The target is a bacterial TNase-like domain-containing protein.

Target sequence: MAFIFRFILSVTTNKSAYYRKRRKPSNIRVASTKKALSGNLIKGKINRLPRAGVLYVVDGDTVIVSKRWRKITIRLDAIDCPEDGQYWGDAAKYGLIKLIGGQRVHIEEHGIDVYGRTLATIYVFDKNKNDWLNVNERMVTLGHAWVMRRFYNHLPKDRQGKLNQLERWAKSKKIGLWHAPNPTPPWQWRNK

Starting binder: MTEAQKIHNETRDKTPSELLKIMKELEKEYLETGDEKVWQELLKVIDIFEENLEKFVKIGEILE

Predicted complex (target, then binder):
Amino acid sequence: MAFIFRFILSVTTNKSAYYRKRRKPSNIRVASTKKALSGNLIKGKINRLPRAGVLYVVDGDTVIVSKRWRKITIRLDAIDCPEDGQYWGDAAKYGLIKLIGGQRVHIEEHGIDVYGRTLATIYVFDKNKNDWLNVNERMVTLGHAWVMRRFYNHLPKDRQGKLNQLERWAKSKKIGLWHAPNPTPPWQWRNK
Amino acid sequence: MTEAQKIHNETRDKTPSELLKIMKELEKEYLETGDEKVWQELLKVIDIFEENLEKFVKIGEILE
């Protein structure tokens, strides 16, 4: 509680970043320089990944965490959520808050983008299922995020395929943002 | 009906847009006060919003 409160006050005092068109980071995609492990291989290693406390959810695909007392901005890898002010943008943000708000996450780093954000898959422990939840995949399953196929080649084919399957399933069931018949992708909305 | 049931029932009847507005107001209040009760209320409103989203999936699984 006090930890999140102090962080939020610090973020809101950065006025020069507030006036830039990119005060809420738009979808900047950087291809990873390193291949990620397959789903079976990473599953056995999740509990040993670096751990961080969630400080603030900026939007549906951007979160600020505390890792070893340093603030790190994480951009959720391979997915793209509706923007602030776009249809479903607030819903995606609060969906992510529900999944990870006030919790610790484990971080699978894939690279750094041009804005210094850590591109990552993140995991949170689901006590009800006694298993790790892949947050990036859950955001797609819940209809909160699009899959960014142009920027997921560092993932093995099984993880690419799973993301695509989850997106197709969410579309077919009209889950989340897919309630709209022709939702605008965030990358298109940003260019209008 | 208890006061808590009245508040809960009123929230469940709201549109998705109304629920999102309530979430924004609760988040703002939490940022200003640090009140853990406000945080827990935010999580409850998010749950109600997500329940409404998931009703179609659950019905579809039963009917399909």

Every structure and binding effect you'll meet here is computed rather than measured, and could be mistaken.

## Round 1: M23->I and L42->V

We begin with M23->I in the binder's first helix and L42->V in its second. Both original residues rest against the target's Y94. Our model suggests that the pair greatly hinders recognition, so the starting binder remains our working design.

The variant cannot be placed reliably on the target. Both replacements branch close to the backbone, which may fit poorly around the tyrosine, but we can't separate their effects.

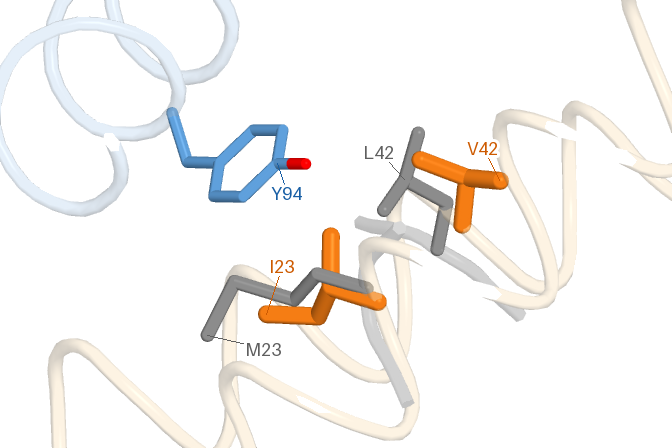
M23->I and L42->V beside target Y94, with old side chains gray, new ones orange and target residues blue. Each close-up shows one of several predicted models, with close polar atoms joined by dashes; a bond that most other predictions lack is treated as absent in the text.

## Round 2: L20->E

L20->E replaces a first-helix leucine lying against the target's D90 and A91. The variant's predicted interaction loses strength against the working design, and leucine stays.

The glutamate sits near target D90, so like charges probably repel. The binder also shifts, and its K24 loses a salt bridge to that aspartate.

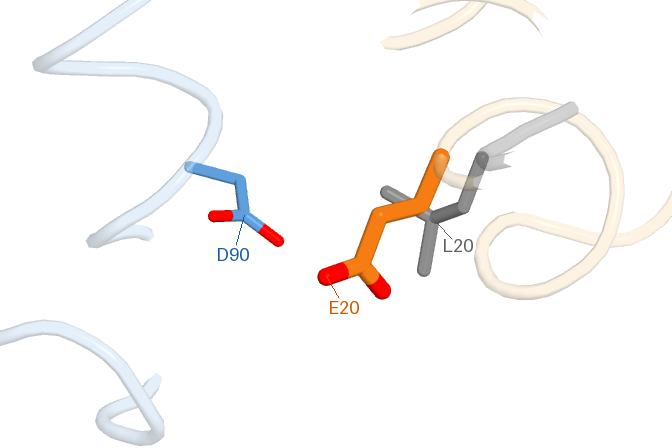
L20->E beside target D90, with the old binder overlaid on the new pose.

## Round 3: F56->A

In the second helix, F56->A removes a ring that only grazes the target's K173. Predicted binding afterward is about the same, and we keep the working design.

Alanine makes no lasting contact, and the ring apparently contributes little.

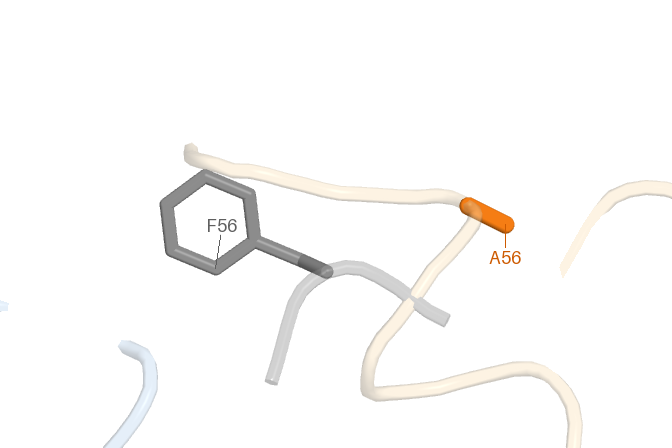
F56->A, with the old binder overlaid on the new pose.

## Round 4: T33->Y and E61->F

Next come T33->Y and E61->F, one on each helix. The threonine just brushes the target's F5, and the glutamate its W169. Our model suggests that the pair hardly affects recognition, so neither is kept.

The binder moves, yet neither new ring settles on the target. An aromatic side chain presumably needs a surface within reach to help.

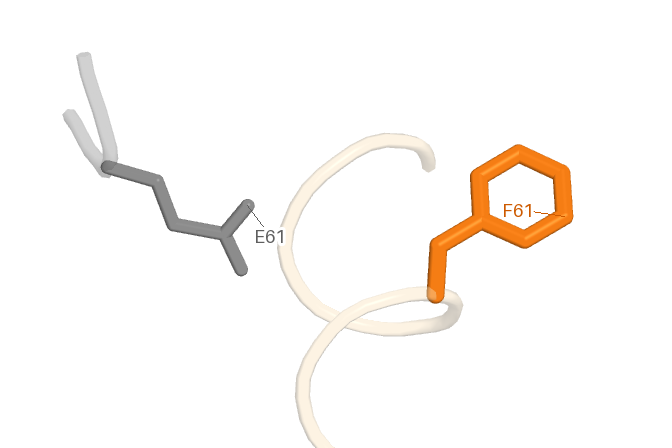
E61->F, with the old binder overlaid on the new pose.

## Round 5: L42->I

With L42->I, we change only the second-helix leucine that meets target Y94. The modelled interaction loses a great deal of strength, and we retain leucine.

No dependable bound structure emerges. Isoleucine has leucine's size but branches earlier, as valine does, so this position seems to need leucine's particular shape.

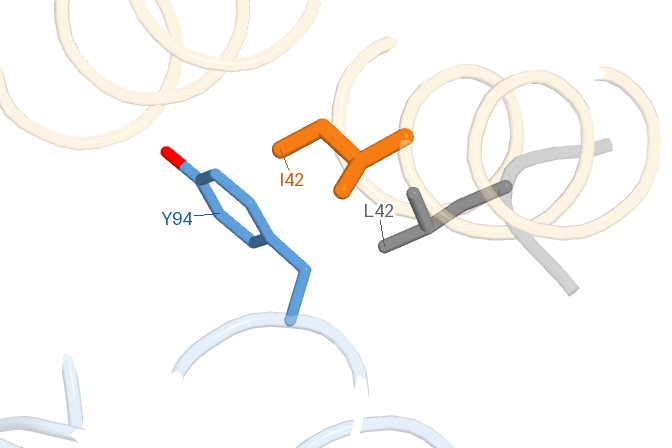
L42->I beside target Y94.

## Round 6: M23->L

M23->L changes the methionine lying against that same target tyrosine. Binding after this mutation is predicted to be stronger, and the variant becomes our working design.

Leucine still touches Y94. As the binder shifts, its E27, L43 and F49 gain contacts with target I97, K98 and D90, respectively, although its K24 loses the salt bridge to D90. The less flexible leucine may seat the helices more snugly.

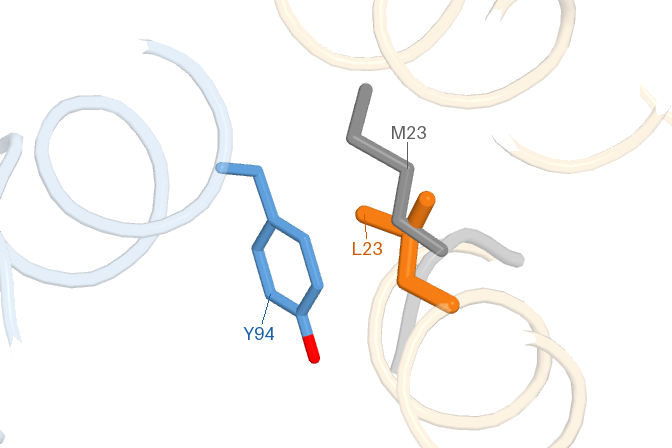
M23->L beside target Y94.

## Round 7: L53->E and K55->I

Now take L53->E with K55->I, both in the second helix. The leucine leans on target W88, while the lysine has no regular partner on the target. Our model suggests that the pair severely hinders recognition, and it is dropped.

Glutamate still touches W88, and isoleucine stays off the target. Binder K24 regains its salt bridge, but E27, F49 and E54 lose contacts with target I97, D90 and H179, respectively. This round cannot tell us which mutation is responsible.

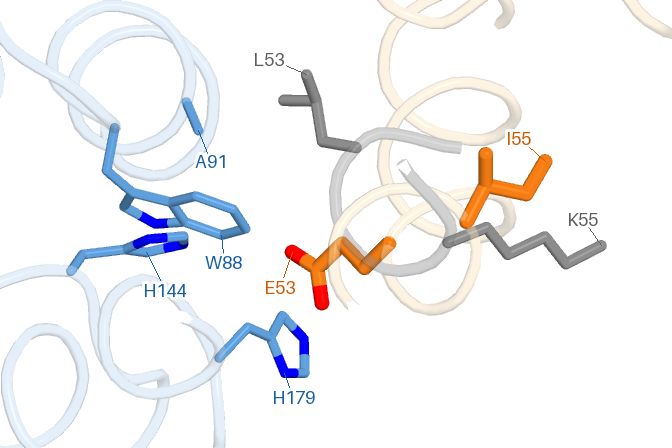
L53->E and K55->I with target W88, A91, H144 and H179.

## Round 8: W39->Q and F49->W

W39->Q and F49->W alter two second-helix aromatics. Binder W39 covers target I97 and G101, and binder F49 meets target D90 and A91. The variant's computed interaction is far weaker than the working design's, so both originals stay.

Glutamine only skims the old patch, while the new tryptophan touches target A91 and Y94 in a shifted pose. Lost hydrophobic cover at 39, extra bulk at 49, or both could be the cause.

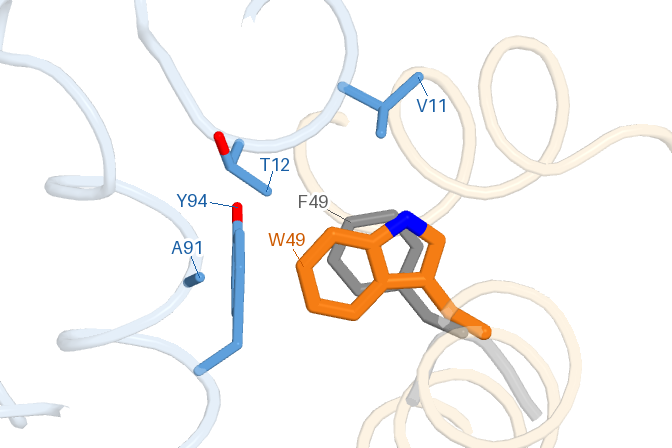
F49->W with target V11, T12, A91 and Y94, the old binder overlaid on the new pose.

## Round 9: K55->I

Here is K55->I alone, replacing the lysine that has no stable target contact. Binding is expected to be weaker, and lysine stays.

Isoleucine makes no lasting contact either, so the contacts don't explain the loss.

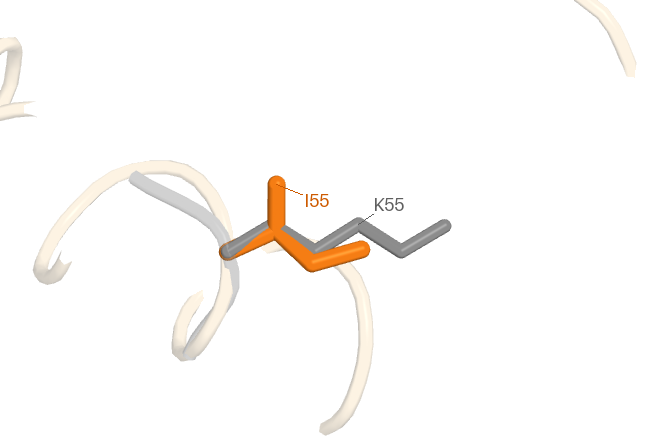
K55->I on the binder.

## Round 10: L23->N and K58->M

L23->N changes the leucine on target Y94, and K58->M a second-helix lysine against target H179. Our model suggests that together they hinder recognition, so neither carries forward.

Asparagine still meets Y94, methionine lets go of H179, and the binder shifts. A polar amide may suit the tyrosine ring less than leucine does, though losing the lysine's contact could also matter.

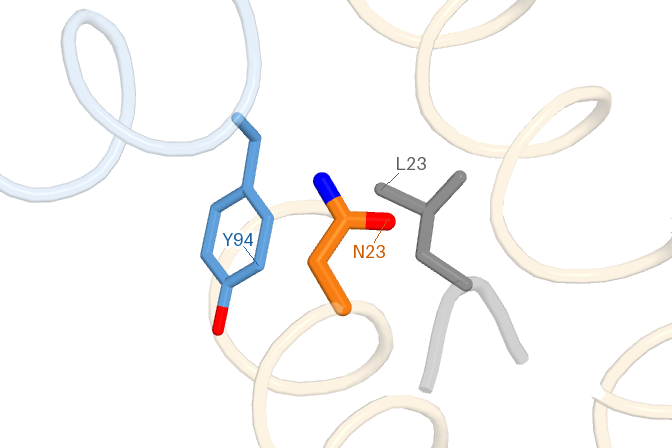
L23->N beside target Y94.

## Round 11: E54->D

E54->D shortens a second-helix glutamate resting on the target's W88 and H179. The predicted interaction loses much of its strength, and we keep glutamate.

Aspartate hydrogen-bonds to H179 but leaves W88. Binder E50 gains a salt bridge to target K98, yet the contacts gained in round 6 disappear. With charge unchanged, reach is probably what counts.

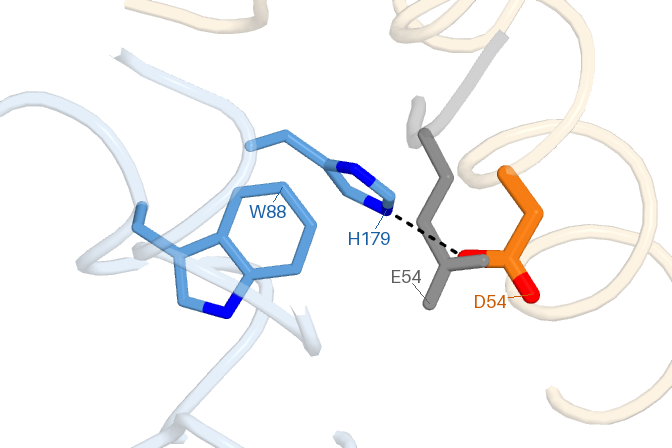
E54->D with target W88 and H179.

## Round 12: E50->M

One helical turn away, E50->M replaces a glutamate in glancing contact with target W88, A91, G95 and H144. Modelled binding is essentially unchanged, so the working design stands.

Methionine does nestle against A91 and H144, which tells us that added contact needn't improve the prediction.

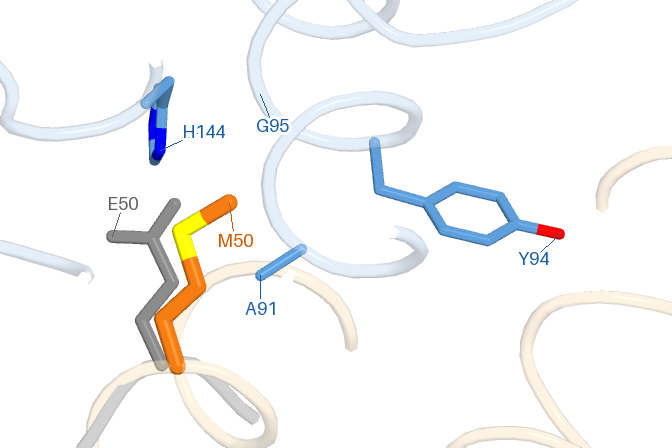
E50->M with target A91, Y94, G95 and H144.

## Round 13: T15->V and P16->N

T15->V and P16->N change first-helix neighbours, neither in sustained contact with the target. Our model suggests that the pair enhances recognition, and both join the working design.

The new residues also stay off the target, and binder V57 loses contact with target A180, so the interface offers no explanation. Removing proline might ease strain in the helix, but neither mutation is tested alone.

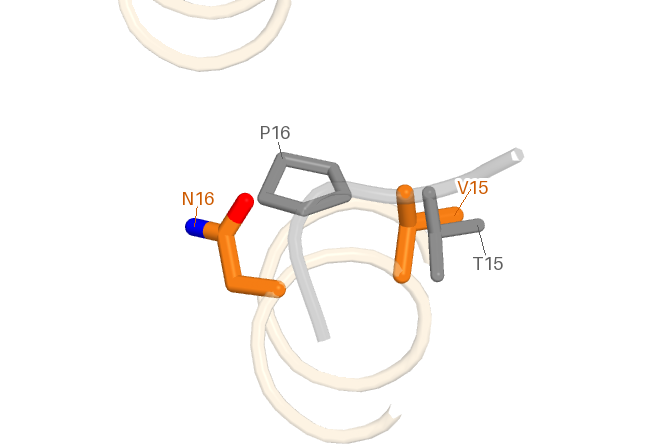
T15->V and P16->N on the binder.

## Round 14: L53->E

Now L53->E comes by itself, again replacing the leucine against target W88. The variant's predicted interaction gains strength over the working design, and we carry it forward.

Glutamate keeps touching W88 while the binder repositions. Binder N9 meets target H179, and binder R12 hydrogen-bonds to H179 and the backbone of target K174. These gains may outweigh losing the contacts gained in round 6. The contrast with round 7 could reflect the absence of K55->I, the new residues at 15 and 16, or both.

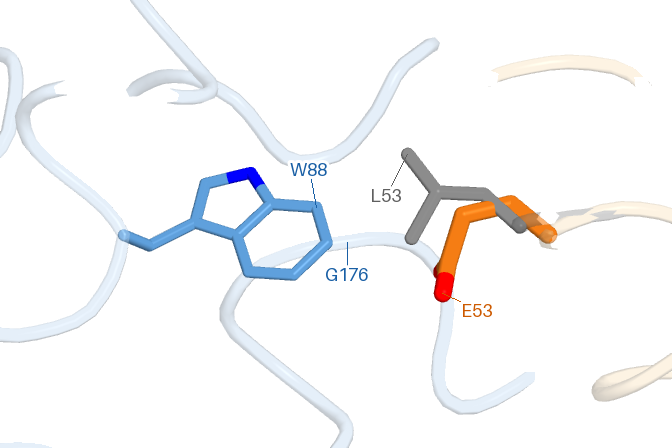
L53->E with target W88 and G176, the old binder overlaid on the new pose.

## Round 15: L20->I

L20->I changes a leucine that now touches target D90, A91 and Y94. Computed binding afterward is about the same, and leucine stays.

Isoleucine holds D90 and A91 but gives up Y94. This position seems to tolerate either hydrophobic shape.

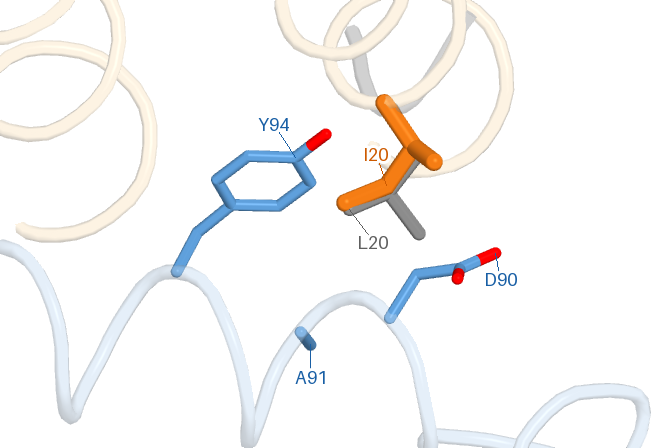
L20->I with target D90, A91 and Y94.

## What this target wants

Our best design carries T15->V, P16->N, M23->L and L53->E, and is predicted to bind far better than the starting binder.

Final binder: MTEAQKIHNETRDKVNSELLKILKELEKEYLETGDEKVWQELLKVIDIFEENEEKFVKIGEILE

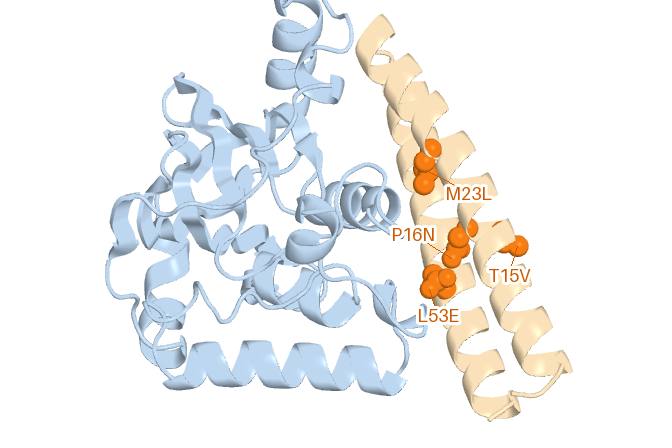
The final complex, with the target pale blue, the binder pale orange and side chains that differ from the start as orange spheres.

So what do the predictions favor? At the center is a hydrophobic cluster around target Y94, formed by binder L20, L23, L42 and I46. Leucine is the preferred residue among those tried at 23 and 42, while 20 also accepts isoleucine. Aromatics flank the cluster, with binder W39 on target R6, I97 and G101, and binder F49 on target W88 and A91.

Around this, the predictions favor complementary charges: binder K24, E27, D47 and E61 pair with target D90, K93, K98 and K173, respectively. Binder R12 hydrogen-bonds to target K174 and H179, and binder D13 to target Y87. Glutamate suits binder position 53, at least in the final sequence.

They argue against placing an acid at binder position 20, branching near the backbone at 42, shortening the glutamate at 54, or swapping both flanking aromatics as in round 8. They also favor keeping binder K55 over isoleucine, a reminder that residues away from the interface can still matter.